Substitutions in a minibinder against a bacterial phosphoserine phosphatase

The target was a bacterial phosphoserine phosphatase, with this sequence: MTKLHVFDMDGTLLQSTASIEISRAVGELAAGELIEQSWFKGEISDVRFWELCLPLWEGLSEADIDDAFAASPWIGGVVEVFADIRNRGEYSTVISQSPQFFVERLTGLGADSAFGAQVALRSEVGPESLLSAEDKVSIVSKLLAEYGLAEGDCVAYGDSTSDIPLFGKLPNTVAVNASPRVRELATIEYEGSDLRGAYVLGRGLL

The starting minibinder had this sequence: MNLKEALELIDTFDVSDAERGYIKGAITDYFTIFENSGTVFTDEEALHAIKWAYDGAGQWVEHKRAQ

Predicted starting complex, target first:
């Protein structure tokens, strides 16, 4: 039976966040960290977060984005997991609140699809640009319908608050190096440095 | 740790036959994926996977009964 594997990116596949790694790559790590701290403290909105980040990143070329992506601290085993999913005739997708221009590069590592926020370089950002935790649920529901799959044919892998609505809807969920709240909701949990461990546990749920 | 040693360790667990079967299946898959990828894993990584499979085995059995 065909299956769908749904991965969060920040904190799950990436042992960091895209905003931090992009800011590091452009020599603006300190500014990126301050923006992220303000966001964590609730001092700025999600839209304001991107309004502050985008000017820092304004000069990025496609090659710069490729370099930042390659230099990022990916968890071990990502390529191997995507390859194993494909070899079994199953589907993988990545769904992230991070910008699509970064997230889409995961298809180059073997993901079948990748969905990020519609946050573009040198463009204005508004509420419609964001990818919400509820949008993750909608995207998964659409993919399941497209593939002719039930929720029981799907495993979601995640670590943080953006995964909570999805974990509440799906029966098969894996907390990956996750916050306490996400660990409590998940069907099973993994803590470690190689995605193959989390993936094997997830497969056992199907 | 090799697969034989891992399976022998799992046989010492005080778990049901269904739980043991889940843990063994997960760990066999873990070793197989690493070998097929040509990637070396550490004993610590293997023990971590065994621990999380053990911790989740009861929930897995109950999950499968509900399907």
């Amino acid at each position: 039976m065909t299956k769908l594997h749904v991965f969060d990116m920040d904190g799950t596949l990436l042992q960091s966040t895209a905003s931090i790694e992009i800011s590091r790559a452009v020599g603006e790590l300190a500014a990126g960290e301050l923006i992220e701290q303000s966001w964590f403290k609730g001092e700025i909105s999600d839209v304001r977060f991107w309004e502050l980040c985008l000017p820092l990143w304004e000069g990025l070329s496609e090659a710069d984005i490729d370099d930042a992506f390659a230099a990022s601290p990916w968890i071990g085993g990502v390529v191997e997991v995507f390859a194993d999913i494909r070899n079994r005739g199953e589907y993988s997708t990545v769904i992230s609140q991070s910008p699509q221009f970064f997230v889409e590069r995961l298809t180059g590592l073997g993901a079948d699809s990748a969905f990020g926020a519609q946050v573009a370089l040198r463009s204005e950002v508004g509420p419609e640009s964001l990818l919400s935790a509820e949008d993750k649920v909608s995207i998964v529901s659409k993919l399941l319908a497209e593939y002719g799959l039930a929720e029981g044919d799907c495993v979601a892998y995640g670590d943080s608050t953006s995964d909570i609505p999805l974990f509440g809807k799906l029966p098969n969920t894996v907390a990956v190096n996750a916050s306490p709240r996400v660990r409590e909701l998940a069907t099973i949990e993994y803590e470690g440095s190689d995605l193959r461990g989390a993936y094997v546990l997830g497969r056992g749920l199907l | 740790m090799n697969l034989k040693e891992a399976l022998e360790l799992i046989d010492t667990f005080d778990v049901s036959d269904a739980e043991r079967g889940y843990i063994k299946g997960a760990i066999t898959d873990y070793f197989t994926i690493f070998e097929n990828s040509g990637t070396v894993f550490t004993d610590e990584e293997a023990l971590h996977a065994i621990k999380w499979a053990y911790d989740g085995a009861g929930q897995w059995v109950e999950h499968k009964r509900a399907q």

All structures and effects on binding described here were predicted by computation, not measured.

The first variant combined Gln59→Phe, in the binder's third helix, with Gln67→Phe at its C-terminus. Gln59 had grazed target Thr187, and Gln67 had brushed target Asn172 and Leu205. Predicted affinity decreased sharply, and the starting design remained the running best. The variant could not be placed reliably on the target, so neither phenylalanine could be singled out as the cause.

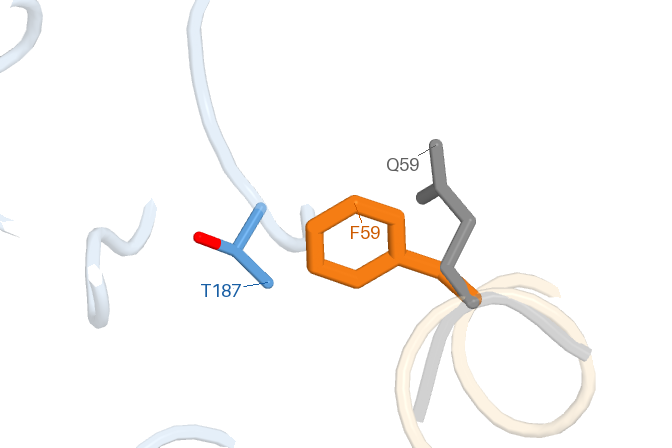
Gln59→Phe near target Thr187, with the variant laid onto the earlier pose, the old side chain in gray, the new one in orange and the target in blue. Dashes in these pictures mark polar contacts in a single prediction; only those that persist from model to model count as bonds in the text.

Tyr22→Gln, in the second helix, was paired with Ala49→Lys, in the third. Tyr22 had rested against target Gly204, whereas Ala49 had no consistent partner. The modelled interaction became much weaker, with no dependable bound arrangement. Glycine leaves room for an aromatic ring to lie close to the backbone, and losing that fit may have mattered, although the lysine could also have been responsible.

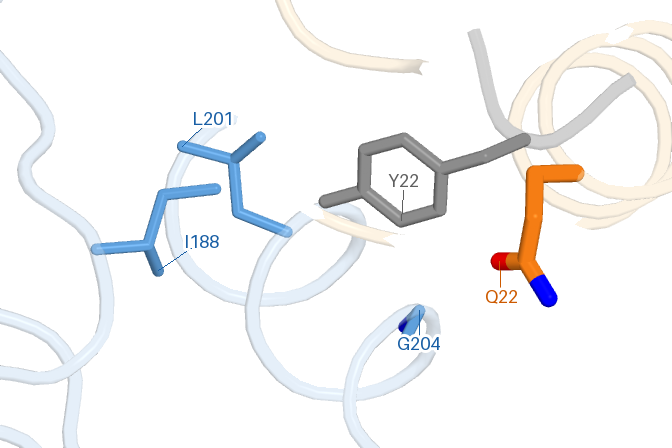
Tyr22→Gln with target Ile188, Leu201 and Gly204.

Ala53→Glu changed a third-helix residue that lay just within reach of target Leu201. A large decrease in predicted affinity followed. The new contacts were uncertain, but a long, charged side chain was probably a poor match for a small space beside a leucine.

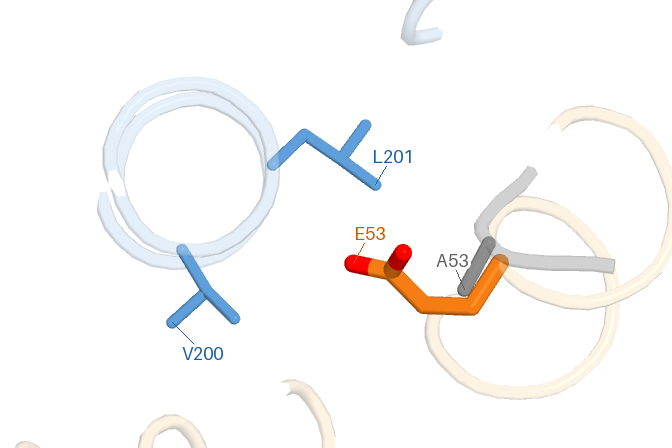
Ala53→Glu with target Val200 and Leu201.

In the second helix, Asp29→Val replaced an acidic residue that had leaned on target Val200. The modelled interaction was far weaker, and the binder found no clear placement. Although valine might seem a natural partner for another valine, the result suggested that the carboxylate was useful, perhaps because target Arg88 and Arg203 lay nearby.

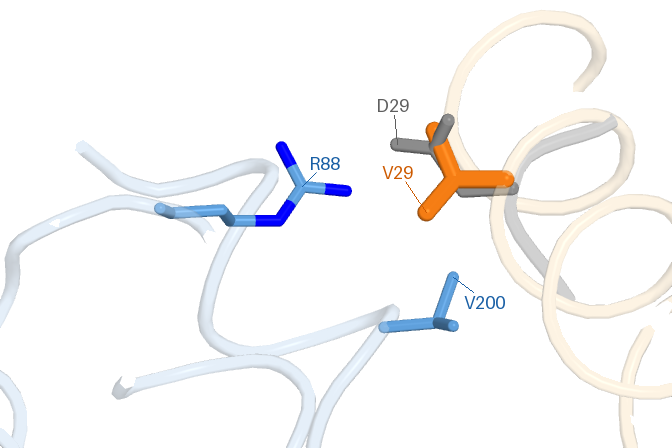
Asp29→Val, laid onto the earlier pose, with target Arg88 and Val200.

Ala53→Val put a branched, nonpolar residue in place of the alanine that skimmed target Leu201. Predicted affinity fell steeply, leaving no trustworthy complex to inspect. Since both glutamate and valine fared badly here, size was a likelier explanation than charge: anything much larger than alanine may have crowded the interface or the binder's own helices.

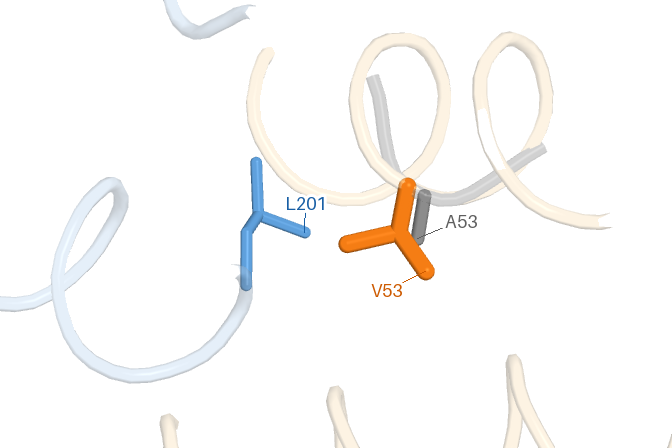
Ala53→Val, superimposed on the earlier pose, beside target Leu201.

The next variant carried Asp29→Ile and Ser37→Asn, both in the second helix. Asp29 had contacted target Val200, while Ser37 had touched target Glu80 and hydrogen-bonded to target Arg196. Together they weakened the modelled interaction greatly, and the bound geometry was unresolved. This agreed with a dislike of branched hydrocarbon at position 29, but the asparagine's share was unknown.

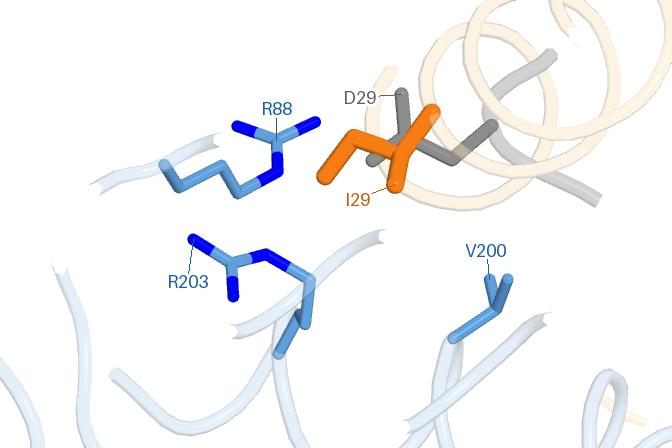
Asp29→Ile with target Arg88, Val200 and Arg203.

Ala26→Glu and Ile33→Val altered the same face of that helix. Ala26 had made glancing contact with target Val200, and Ile33 had lain against target Arg196 and Tyr199. Predicted affinity was much lower, and no convincing placement emerged. Either a charge beside the nonpolar Val200 or the shorter reach of valine at position 33 could have accounted for the loss.

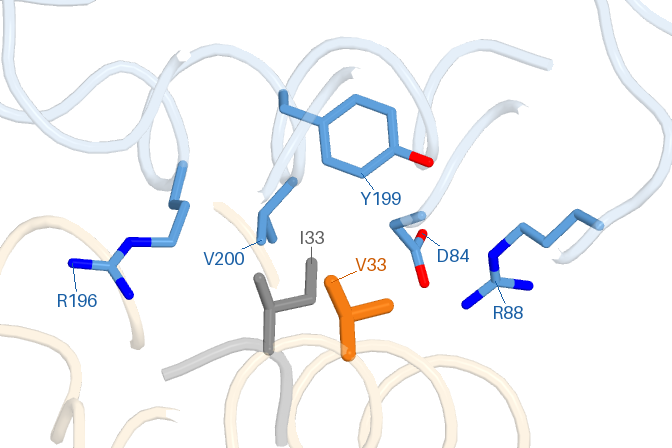
Ile33→Val with target Asp84, Arg88, Arg196, Tyr199 and Val200.

Late in the third helix, His63→Lys removed a ring that had packed against target Pro171 and Leu205 and hydrogen-bonded to target Asn172. The modelled interaction got weaker. Where the lysine would sit was unclear, but a flexible chain probably could not reproduce histidine's combination of a flat surface and a well-placed polar atom.

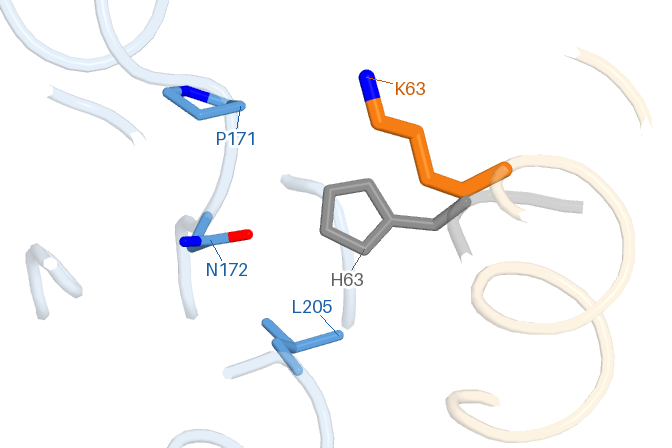
His63→Lys, laid onto the earlier pose, with target Pro171, Asn172 and Leu205.

Trp52→Tyr, also in the third helix, came together with His63→Val. Trp52 had covered target Tyr190 and Leu201 and hydrogen-bonded to the backbone of target Glu191; His63 had met target Pro171, Asn172 and Leu205. Predicted affinity decreased greatly, so the starting design was still the running best. Valine cannot make histidine's side-chain hydrogen bond, but without a reliable structure or a separate test the tyrosine's part stayed open.

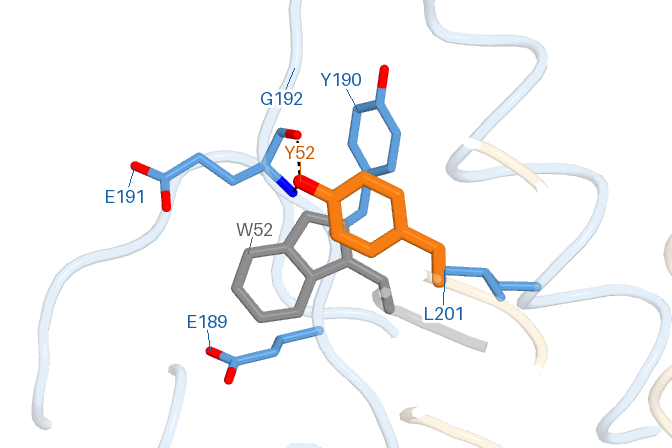
Trp52→Tyr with target Glu189, Tyr190, Glu191, Gly192 and Leu201.

Gln59→Val changed only the glutamine at the edge of target Thr187. The modelled interaction was essentially unchanged, and the substitution was not kept. Valine made the same marginal contact, which suggested that this position contributed little in the starting design.

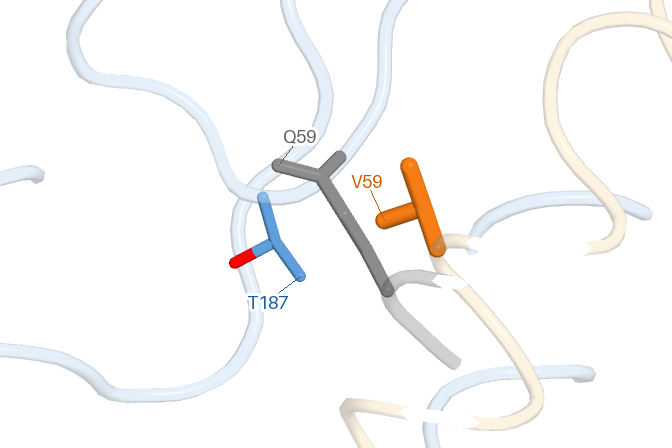
Gln59→Val beside target Thr187.

Trp52→Glu put an acidic side chain in place of the large ring that met target Tyr190, Leu201 and the Glu191 backbone. Predicted affinity increased greatly, and this variant became the running best. Glu52 retained only the packing against Tyr190, but contacts shifted elsewhere. Binder Tyr22 gained a hydrogen bond to the backbone of target Leu201, binder Ala26 settled against target Val200, and binder Asp29 formed a salt bridge with target Arg203. Meanwhile, binder Ser37 left target Glu80, and binder Trp60 and His63 lost their hydrogen bonds to the target's Gly204 backbone and Asn172, respectively. Removing the bulky ring may have let the second helix seat more closely. Charge attraction was an unlikely reason, since the neighboring target Glu189 and Glu191 were themselves acidic.

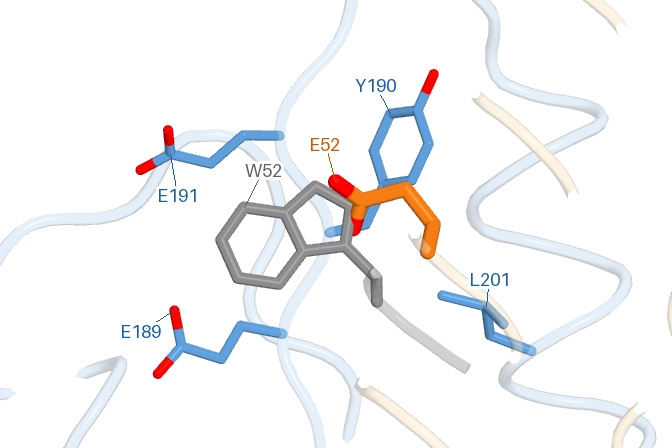
Trp52→Glu with target Glu189, Tyr190, Glu191 and Leu201.

On that background, Gly56→Ser and Gln59→Lys were made in the third helix. Gly56 had scarcely reached target Ile188, while Gln59 by now packed against Ile188 and hydrogen-bonded to the backbone of target Glu189. The modelled interaction got stronger, and both substitutions entered the running best. Both new residues contacted Ile188, with Ser56 bonding to the Glu189 backbone and Lys59 to that of target Arg183. Binder Glu52 and His63 gained packing against target Glu191 and Pro171, respectively, and binder Trp60 recovered its bond to target Gly204, although the salt bridge to target Arg203 disappeared. Serine may have anchored the helix to the target strand while lysine reached farther, but neither was tested alone.

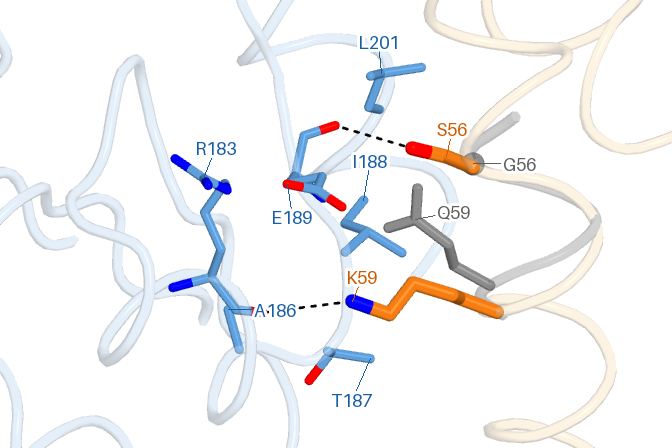
Gly56→Ser and Gln59→Lys with target Arg183, Ala186, Thr187, Ile188, Glu189 and Leu201.

Glu52→Arg was then combined with Gln67→Asn. In the running best, Glu52 lay against target Tyr190 and Glu191 and bonded to the latter's backbone, while Gln67 only brushed target Asn172. Predicted affinity dropped sharply, and the pair was discarded. Arg52 kept just the Tyr190 contact, and Asn67 grazed target Pro171. Binder His48, Ser56 and Lys59 lost their hydrogen bonds to the target backbone at Glu191, Glu189 and Arg183. Despite its complementary charge, the long arginine may have displaced the helix, though its effect was not isolated.

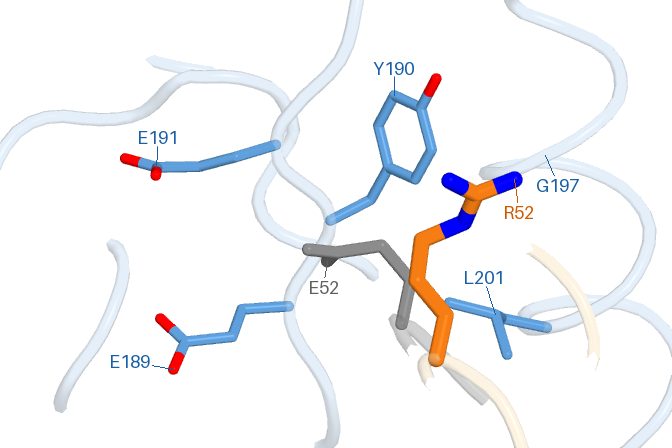
Glu52→Arg with target Glu189, Tyr190, Glu191, Gly197 and Leu201.

Ser56→Lys lengthened the residue that touched target Ile188 and bonded to the target's Glu189 backbone. Predicted affinity stayed about level, and the running best kept its serine. Lysine preserved both contacts and also reached target Leu201. Binder Trp60 gained contacts with target Ile188 and Leu201, while binder Tyr22 lost its hold on target Leu201 and Gly204, so gains and losses plausibly cancelled.

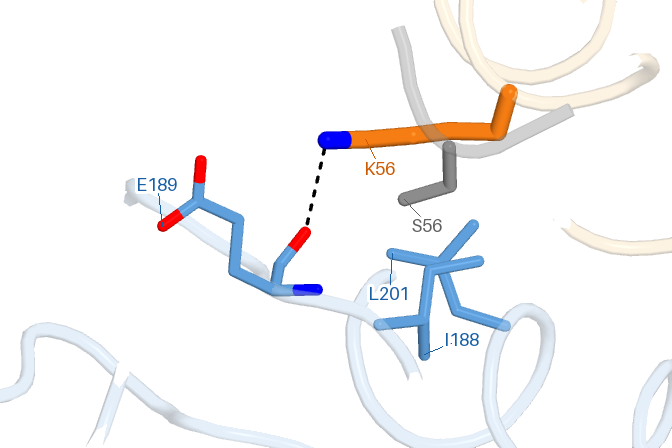
Ser56→Lys with target Ile188, Glu189 and Leu201.

Phe34→Gly, in the second helix, accompanied Phe41→Tyr, in the following loop. Phe34 had pressed against target Arg196, whereas Phe41 had made no lasting contact with the target. The result was a stronger modelled interaction and a new running best. Gly34 had no regular partner, and Tyr41 now lay against Arg196. Aromatic rings pack well on arginine, and removing one may have made room for the other, so the substitutions possibly worked as a pair.

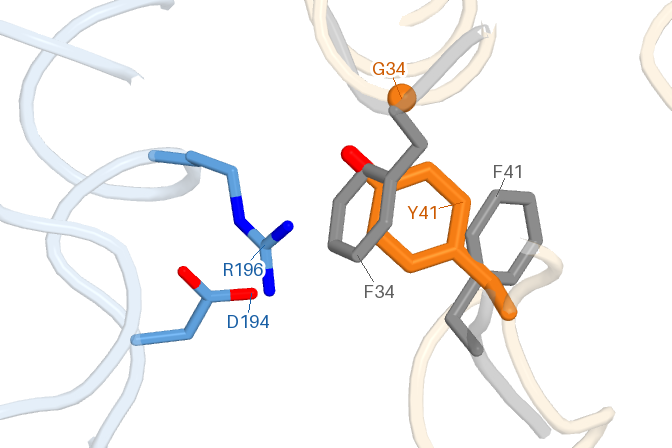
Phe34→Gly and Phe41→Tyr with target Asp194 and Arg196.

Tyr41→Leu exchanged that ring on target Arg196 for an aliphatic side chain. There was no appreciable change in predicted affinity, and tyrosine was retained. Leu41 hardly reached the arginine, but binder Glu45 formed a salt bridge with it, while also approaching the like-charged target Asp194. The new ion pair may have compensated for the lost packing.

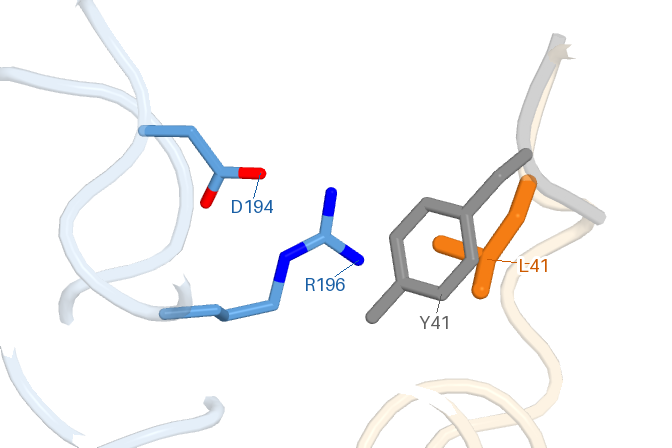
Tyr41→Leu with target Asp194 and Arg196.

The best design overall thus carried Phe34→Gly, Phe41→Tyr, Trp52→Glu, Gly56→Ser and Gln59→Lys. Its predicted affinity was far higher than that of the starting design, and its interface was modelled with confidence.

Its sequence was: MNLKEALELIDTFDVSDAERGYIKGAITDYFTIGENSGTVYTDEEALHAIKEAYDSAGKWVEHKRAQ

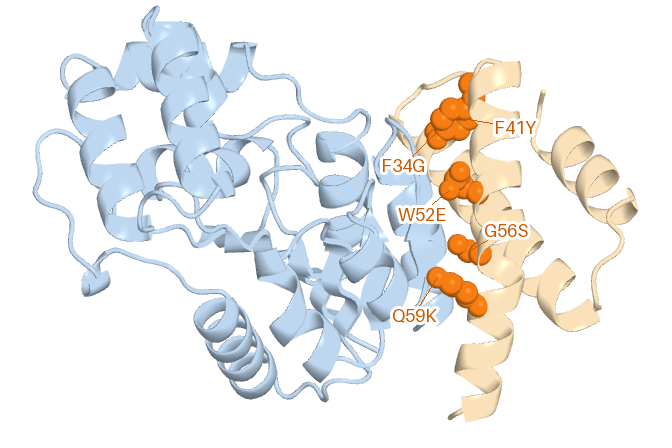
The whole final complex, with the target in pale blue, the binder in pale orange and the side chains that differ from the start as orange spheres.

Taken together, the predictions favored a binder whose second helix laid aromatic and nonpolar side chains along the target helix from Arg196 to Leu205. Binder Tyr22 covered target Leu201 and Gly204, a small Ala26 fitted against target Val200, and Ile33 reached target Glu80, Asp84, Arg196 and Tyr199. Binder Tyr30, never varied, lay across target Arg196, Gly197 and Val200. Position 29 preferred aspartate, which in the best design paired with target Arg88. In the binder's loop, Thr39 and Tyr41 engaged target Arg196, although leucine served about as well at 41.

In the third helix, the predictions favored polar side chains able to hydrogen-bond to the target backbone from Glu189 to Glu191: His48, Glu52 and either serine or lysine at 56. Binder Lys59 added packing on target Ile188 and a salt bridge to target Glu189, while the rings of binder Trp60 and His63 rested on target Leu205. The predictions argued against tryptophan at 52, larger residues at 53, branched hydrocarbon at 29 and the loss of histidine at 63. Less certainly, because each came with a second substitution, they also disfavored glutamine at 22, glutamate at 26 and arginine at 52. Along the acidic target strand, fit and backbone hydrogen bonds appeared to count for more than opposite charge.